A minibinder against a VRR-NUC domain-containing protein

The starting design is an 81-residue minibinder that sets four strands and a helix against its target, a VRR-NUC domain-containing protein, or possibly one domain of it. All structures and binding outcomes here are computed predictions, and none has been measured.

Target: MSSREHAIQNEIRNALADKGLIFRANVGQAWTGTKVSRLAGGKVLIEGARPFTTGLPPGFSDLFGMVPVEITPDMVGQTVAVFVAVEVKDKARATDKQANFLRAVNDNGGRAGVARSADDAVRIVDGGK

Starting design: MENRHRFFMLPVQPDGELNFALVMPNLFEPTDLWLVFIFRVLGDETSGIYGPPLETEEAAKAEARKVLRVIRRALERRARQ

In silico complex, binder last:
Amino acid sequence: MSSREHAIQNEIRNALADKGLIFRANVGQAWTGTKVSRLAGGKVLIEGARPFTTGLPPGFSDLFGMVPVEITPDMVGQTVAVFVAVEVKDKARATDKQANFLRAVNDNGGRAGVARSADDAVRIVDGGK
Amino acid sequence: MENRHRFFMLPVQPDGELNFALVMPNLFEPTDLWLVFIFRVLGDETSGIYGPPLETEEAAKAEARKVLRVIRRALERRARQ
Repeated sequence: MSSREHAIQNEIRNALADKGLIFRANVGQAWTGTKVSRLAGGKVLIEGARPFTTGLPPGFSDLFGMVPVEITPDMVGQTVAVFVAVEVKDKARATDKQANFLRAVNDNGGRAGVARSADDAVRIVDGGK
Repeated sequence: MENRHRFFMLPVQPDGELNFALVMPNLFEPTDLWLVFIFRVLGDETSGIYGPPLETEEAAKAEARKVLRVIRRALERRARQ
């Protein structure tokens, strides 16, 4: 990515920072570790699954994520996807970073929380009911 | 319009690392096939992998669950160290 293109992407990320939870594609560490093997041709073998390709298909956007959508009368009958994040704990508390992410999801129209049981998780997914 | 994107997220890691799958129609080729993406996000860094196109949404969901199970177990082992 050129320096000018990187600068434009950063300007876009700044402009979108208050619109939703937005991720940059393909700018981090790949998985390594047990039962994850690297194959020739940029393939990754994860035990029990078909070989995956490292990276993203040509044409995948540089930025992706979620934004909140206010439901208006003209949207009646439409289906929208709601992002869900469930932090599973037995006795421990969520870490500060975990809690910050859950809060970000909730602030951006998603549904997130800490679950200590299946019932907790269902309540989070159903929006606290 | 029908929303055909599905997200499946593993528990957020203590350091804030996110691991999730996206199942969606293959919009990158003129086919009726489905793609599975697996994403890892840590801070400002995101990386992904994607699987071969699959015939049905259900096959893609099943594949996503297989991969996420392996990743989840690896993350749980890391947390115990």

The binder's fourth strand forms backbone hydrogen bonds with target Asn26, Gly28, Thr53 and Gly55. Its other strands cover a hydrophobic surface that includes target Phe23, Phe52, Phe64 and Phe83, while its helix lies against target Trp31 and Ile46. Every substitution is in the binder, and each mutant is made from and compared with the working design, the best so far.

The first mutant combines p.Val36Arg, p.Tyr50Phe and p.Leu54Lys. Val36, in the third strand, touches target Phe52; Tyr50, in the fourth, lies along target Thr53 and Gly55 to Pro57; and loop residue Leu54 meets target Arg50. The result is a large predicted loss. The binder cannot be placed reliably, so repulsion between the added positive charges and target Arg50 is only a conjecture.

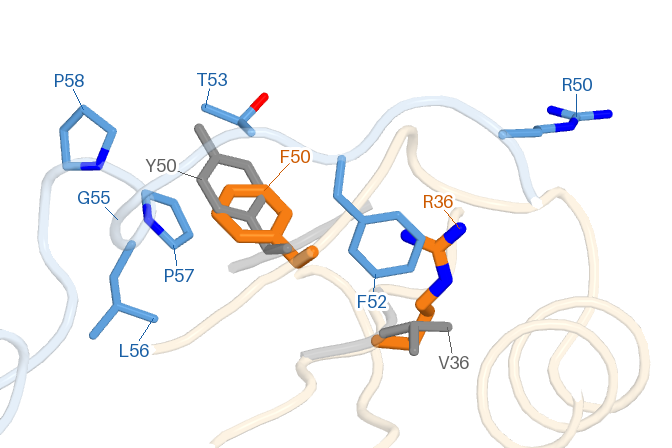
The substitutions p.Tyr50Phe and p.Val36Arg are overlaid on the earlier pose near target Arg50, Phe52 and Pro57, with old side chains gray, new ones orange and target residues blue. In every panel, a dashed line is a polar contact in that particular model; the description keeps to bonds found in a majority of the models.

Two loop residues change in p.His5Phe and p.Phe28Trp. His5 has no stable partner, while Phe28 rests on target Pro57, Gly59 and Phe60. A large predicted gain follows, and this mutant becomes the working design. Phe5 nestles among target Phe83, Val105 and Asn108 to Gly110, and Trp28 reaches target Phe101 and hydrogen-bonds to the backbone of target Pro58. Both probably bury more nonpolar surface, though their contributions cannot be separated.

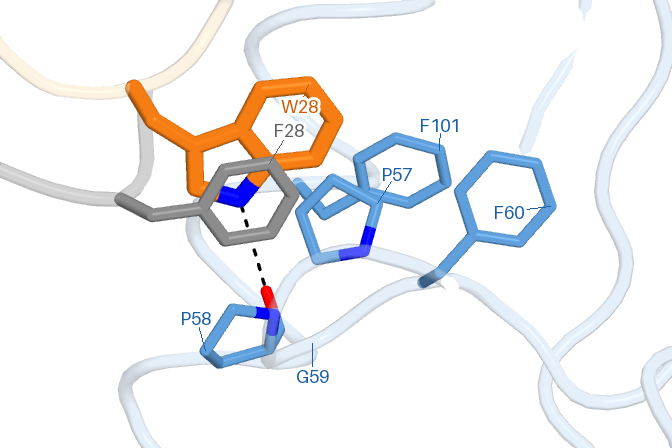
The substitution p.Phe28Trp appears beside target Pro57, Pro58, Phe60 and Phe101.

Near the amino terminus come p.Met1Gln, p.Phe5Thr and p.Phe7Leu. Met1 touches target Asp107 and Gly109, Phe5 occupies its niche, and first-strand Phe7 covers target Met66 and Phe83. The predicted loss is large. Gln1 only grazes the target, Thr5 keeps just target Phe83, and Leu7 just target Met66, suggesting that smaller side chains cover this patch poorly.

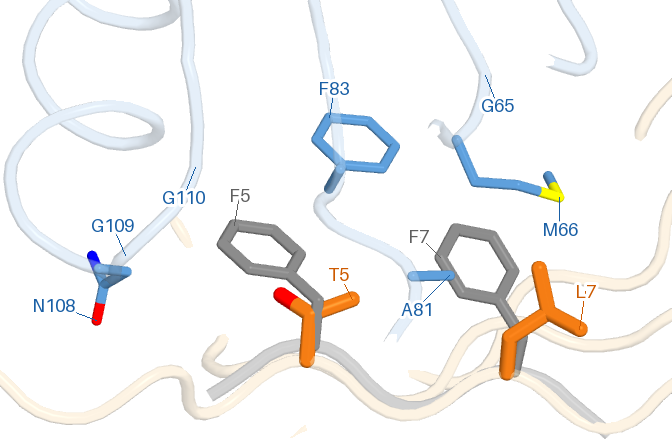
Target Met66, Phe83 and Asn108 are drawn with p.Phe5Thr and p.Phe7Leu.

Another mutant carries p.Phe5Tyr, p.Phe37Ile and p.Val67Met. Phe5 sits by target Phe83 and Val105, third-strand Phe37 on target Leu56, Pro57 and Phe60, and helical Val67 on target Ile46 and Phe52. Together they bring a large predicted loss. Tyr5 bonds to the backbone of target Val105 but leaves target Gly109 and Gly110; Ile37 gives up target Leu56; Met67 adds target Ala49. The new contacts apparently fail to repay the lost packing.

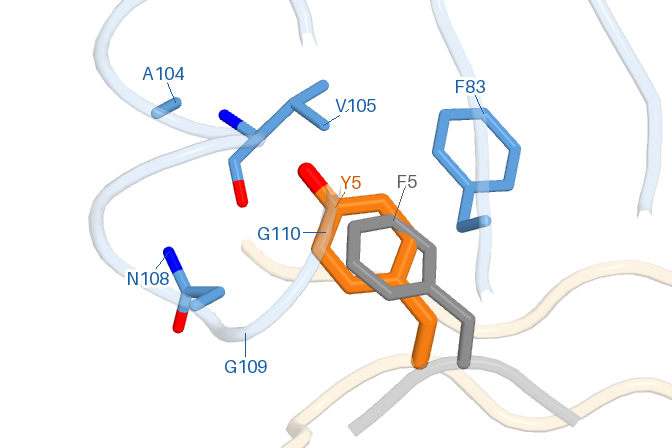
The substitution p.Phe5Tyr is shown with target Phe83, Val105 and Asn108.

Next are p.Asn3His, p.Val36Ala and p.Leu54Lys. Loop residue Asn3 hydrogen-bonds to the backbone of target Ala81, while Val36 and Leu54 touch target Phe52 and Arg50 respectively. The outcome is a large predicted loss. His3 loses that bond, neighbouring Arg4 releases target Asn108, and Ala36 hardly reaches its partner. Lys54 puts a like charge beside target Arg50, which plausibly adds to the cost.

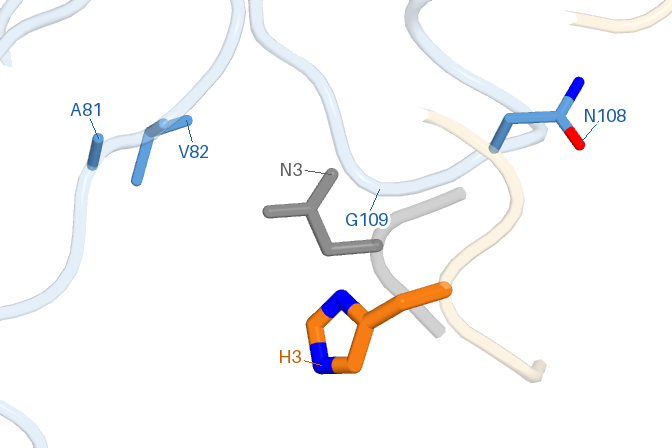
Target Ala81, Val82 and Asn108 accompany p.Asn3His.

The pair p.Leu27Ala and p.Ile38Asp alters a loop leucine lying on target Phe101, Ala104 and Val105 and a third-strand isoleucine lying on target Phe52. Predicted binding suffers a large loss. Both new residues merely brush the target, the binder shifts, and the fourth strand loses hydrogen bonds to target Asn26 and Gln29. Trimming one hydrophobic anchor and charging another probably unseats the sheet.

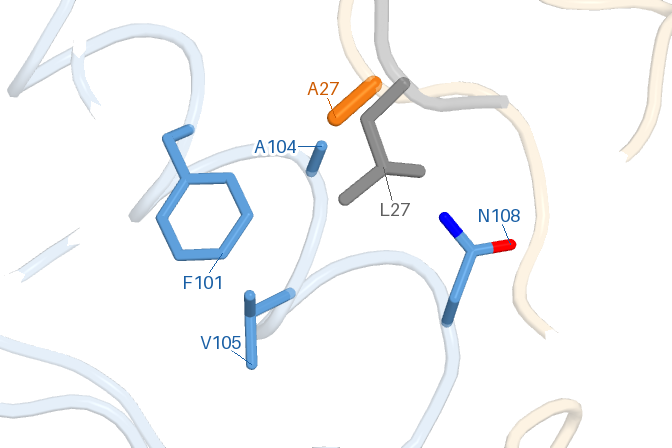
The substitution p.Leu27Ala is seen with target Phe101, Ala104 and Val105.

In p.Trp28Phe with p.Glu63Leu, both original residues bond to the target backbone: Trp28 at target Pro58, and helical Glu63 at target Arg50, where it also touches target Ala49 and Phe52. This gives a predicted loss. Phe28 retains the tryptophan's packing partners, and Leu63 keeps only target Phe52. Neither side chain can form a hydrogen bond, a likely part of the explanation.

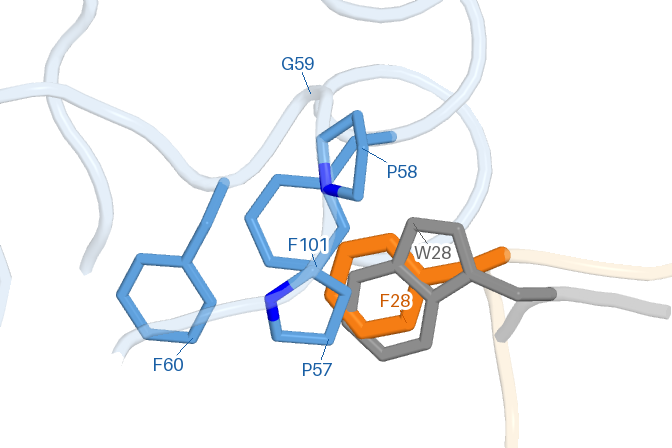
Target Pro57, Pro58, Phe60 and Phe101 surround p.Trp28Phe.

The substitutions p.Phe20Met and p.Val70Ile affect a second-strand contact with target Phe23 and a helix contact with target Lys35 and Ile46. A loss is predicted. Both new residues keep those partners, while elsewhere binder Glu63 leaves target Phe52 and other contacts form. The contacts do not clearly explain this result.

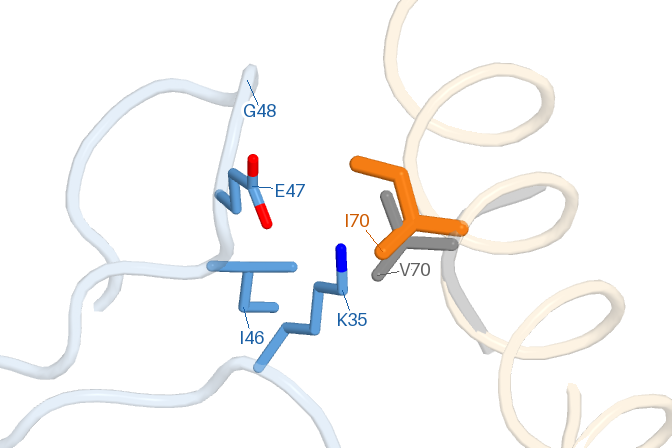
The substitution p.Val70Ile appears with target Lys35 and Ile46.

Three loop positions change in p.Glu2Ile, p.Leu27His and p.Trp28Phe. Glu2 skims target Asn108 and Gly109, Leu27 rests on the target helix around Ala104, and Trp28 bridges target Pro58 and Phe101. The mutant shows a large predicted loss. Ile2 and His27 find no lasting partner, Phe28 loses both ends of that bridge, and binder Asn3 and Arg4 lose hydrogen bonds. A more polar residue at position 27 may suit the nonpolar helix face poorly.

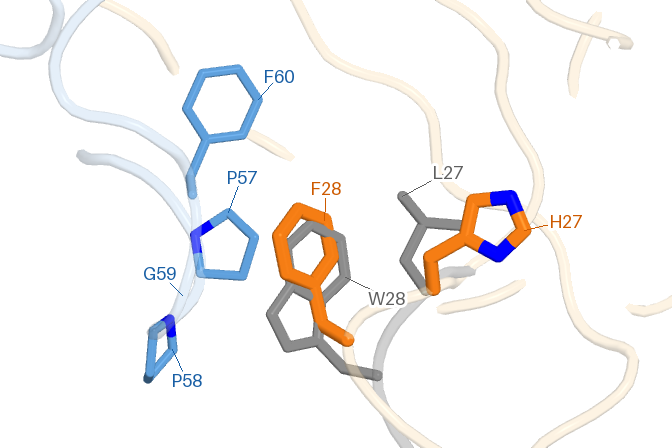
The substitutions p.Trp28Phe and p.Leu27His are shown near target Pro57 to Phe60, with the old binder overlaid on the new pose.

The next mutant pairs p.Leu27Trp with p.Asp44Gln. Leu27 contacts the target helix, and loop residue Asp44 forms salt bridges with target Arg13 and Arg24. The prediction is a loss. Trp27 takes over the bond to target Pro58, while Trp28 loses it along with target Phe60 and Phe101, so the two rings seem to compete. Gln44 still hydrogen-bonds to both arginines but cannot balance their charge.

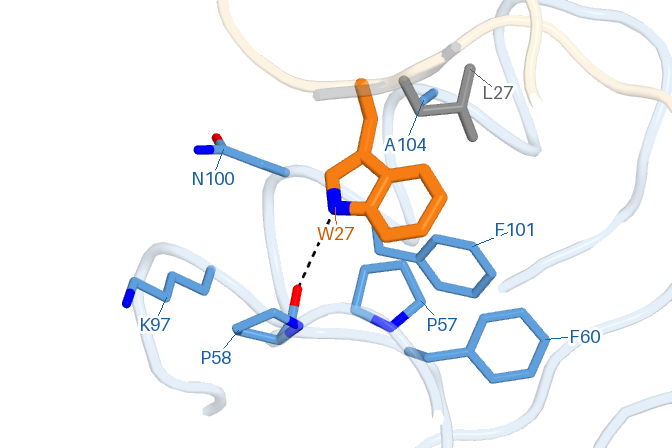
Target Pro58, Phe60, Phe101 and Ala104 are drawn around p.Leu27Trp.

Within the strands come p.Leu22Val, p.Glu45Tyr and p.Gly48Ala. Second-strand Leu22 touches target Phe83; in the fourth strand, Glu45 skims target Asn26, Gly28 and Gln29, and Gly48 pairs with the backbone of target Gly55. The result is a predicted gain, and all three enter the working design. Val22 keeps its partner, Tyr45 settles on target Gly28, and Ala48 preserves the pairing while reaching target Leu56. Closer packing around existing hydrogen bonds may be responsible, but no substitution is tested alone.

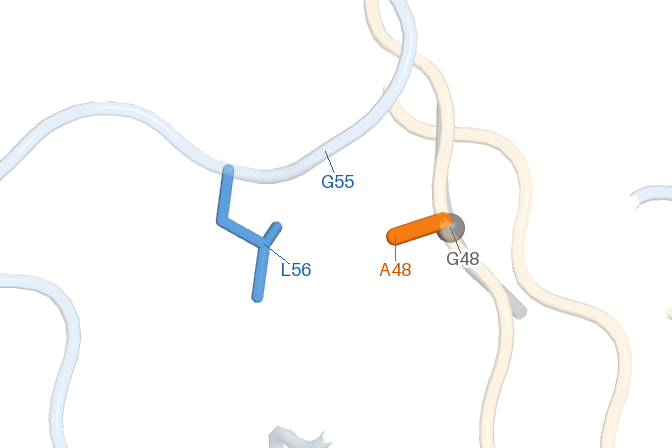
The substitution p.Gly48Ala is shown beside target Gly55 and Leu56.

On this background, p.Phe20Tyr, p.Lys66Arg and p.Val67Ala are combined. Phe20 now touches target Phe23, Phe64 and Met66; in the helix, Lys66 bonds to the backbone of target Gly48 and Val67 meets target Ile46 and Phe52. There is a large predicted loss. None of the new residues holds a stable contact, and binder Thr46 loses its bond to target Gly28. A hydroxyl in a nonpolar site and a weakened helix contact could both contribute.

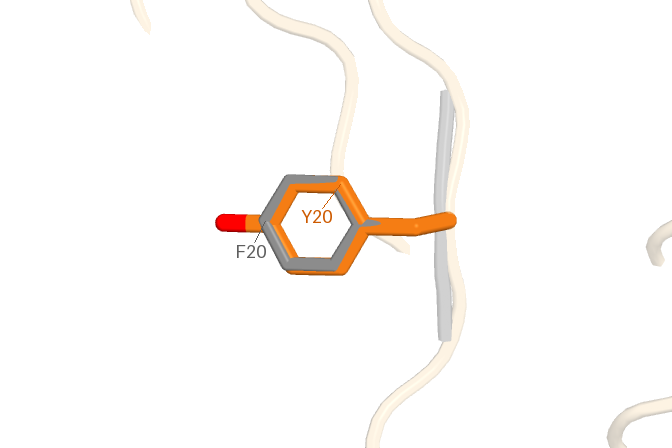
The substitution p.Phe20Tyr is shown with the old binder overlaid on the new pose.

A further mutant has p.Arg4Glu, p.Phe20Val and p.Tyr50Phe. Loop residue Arg4 hydrogen-bonds to target Asn108, Phe20 covers the patch around target Phe23, and Tyr50 pairs with target Thr53. The predicted loss is large, and no dependable placement emerges. This repeats what happens in the earlier mutant containing p.Tyr50Phe, casting suspicion on removal of the hydroxyl, although other substitutions accompany it both times.

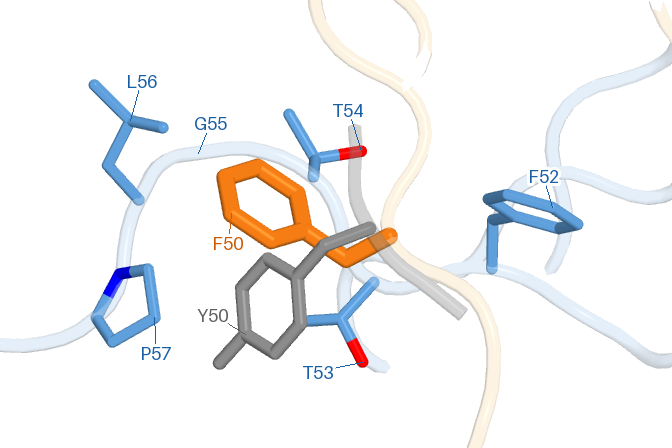
The substitution p.Tyr50Phe is overlaid on the earlier pose beside target Phe52 to Pro57.

With p.Leu18Trp, p.Gly51Val and p.Pro52Ser, the second strand and a loop change together. Leu18 touches target Phe23, Gly51 skims target Pro51 and Phe52, and Pro52 leans on target Arg50. A large predicted loss results. Trp18 adds target Leu21 and Val51 presses on target Phe52, but Ser52 disengages and the binder moves, losing third-strand contacts with target Trp31 and Phe52. The added bulk may force this shift.

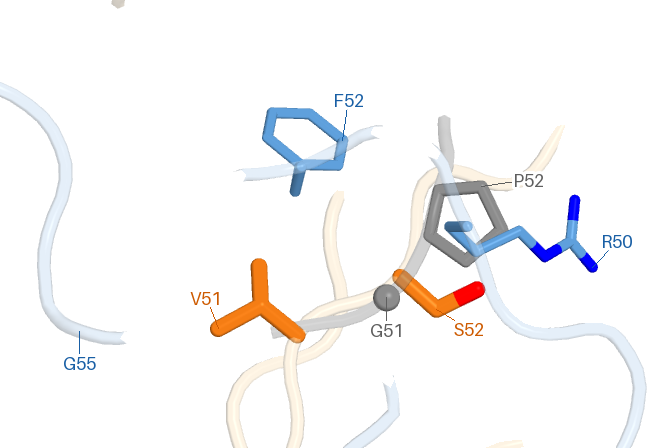
Target Arg50, Phe52 and Gly55 appear with p.Gly51Val and p.Pro52Ser, the old binder overlaid on the new pose.

The substitutions p.Pro25Ser and p.Arg40Tyr replace a second-strand proline that grazes target Asn108 and a third-strand arginine that lies on target Trp31 and bonds to the backbone of target Gln29. They produce a large predicted loss. The complex is too uncertain to show whether the proline's rigidity or the arginine's contacts matter more.

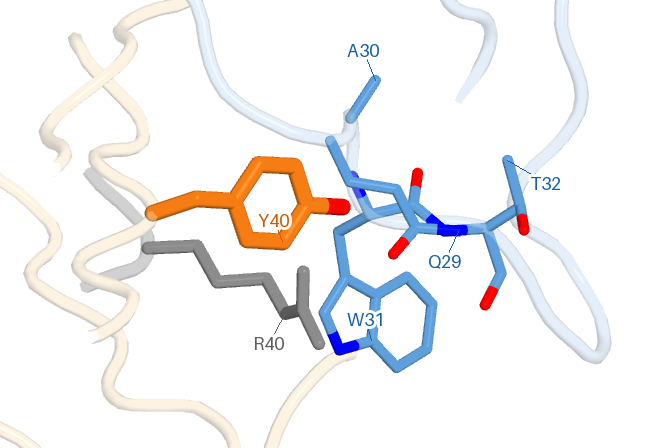
The substitution p.Arg40Tyr is overlaid on the earlier pose near target Gln29 and Trp31.

Another set comprises p.Phe7Tyr, p.Met9Glu and p.Glu63Phe. First-strand Phe7 and Met9 share target Met66, and Glu63 bonds to the backbone of target Arg50. The loss in predicted binding is large, with no trustworthy pose. Polar groups facing a hydrophobic patch, together with removal of a hydrogen-bonding side chain, offer a possible explanation.

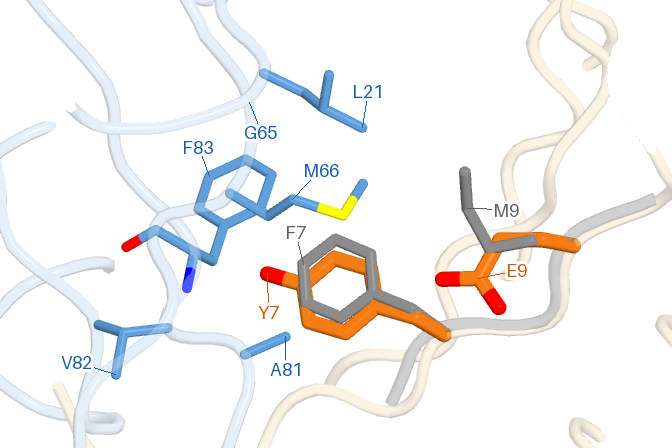
The substitutions p.Phe7Tyr and p.Met9Glu are overlaid on the earlier pose by target Leu21, Met66 and Phe83.

In p.Phe7Pro, p.Leu18Ala and p.Val22Leu, the original Phe7 touches target Met66, Ala81 and Phe83, Leu18 touches target Phe23, and Val22 touches target Phe83. The outcome is a large predicted loss. Pro7 keeps only target Met66, Ala18 loses contact, and Leu22 retains its partner. Reduced hydrophobic coverage is a likely cause, and proline may also distort the first strand.

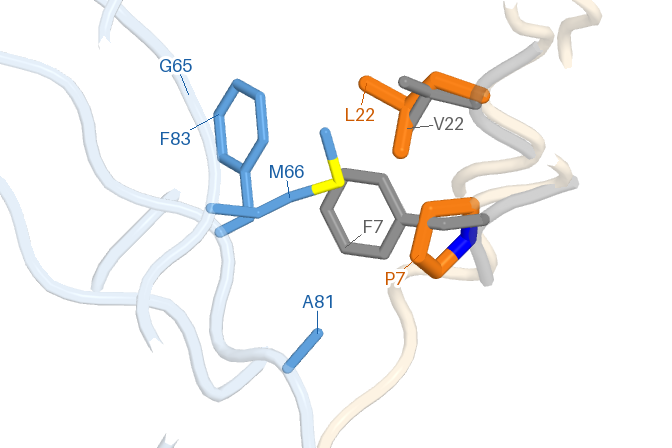
Target Met66, Ala81 and Phe83 are drawn with p.Phe7Pro and p.Val22Leu.

The best design overall carries p.His5Phe, p.Leu22Val, p.Phe28Trp, p.Glu45Tyr and p.Gly48Ala. It shows a large predicted gain over the start, and its interface is modelled with confidence.

Final design: MENRFRFFMLPVQPDGELNFAVVMPNLWEPTDLWLVFIFRVLGDYTSAIYGPPLETEEAAKAEARKVLRVIRRALERRARQ

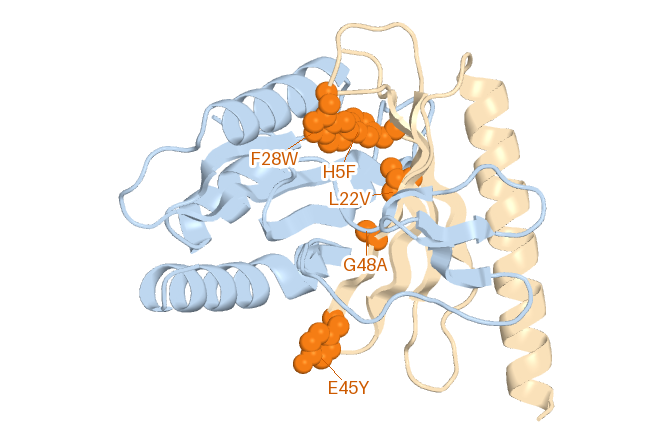
The whole final complex has the target in pale blue and the binder in pale orange, with side chains that differ from the start as orange spheres.

Against this target, the predictions favor a strand bonded to the target backbone and flanked by closely fitted hydrophobic side chains. Binder Thr46 to Tyr50 supply the bonds, with room for alanine at position 48. Phenylalanine at position 5 fits beside target Phe83 and Val105, leucine at 27 covers the target helix, and tryptophan at 28 combines aromatic packing with a bond to target Pro58. Nonpolar residues at positions 7, 9, 18 and 20 cover target Phe23, Met66 and Phe83, and those at 36, 38 and 67 surround target Phe52. Among the binder's polar residues, Asp44 complements target Arg13 and Arg24, while Asn3, Arg4, Arg40 and Glu63 bond to the target backbone.

The predictions disfavor shrinking the main hydrophobic anchors, giving them charges or hydroxyls, removing the hydroxyl of binder Tyr50, crowding binder Trp28 with a second large ring, and placing positive charge near target Arg50. Because every mutant changes several residues, each preference remains an inference from combined substitutions.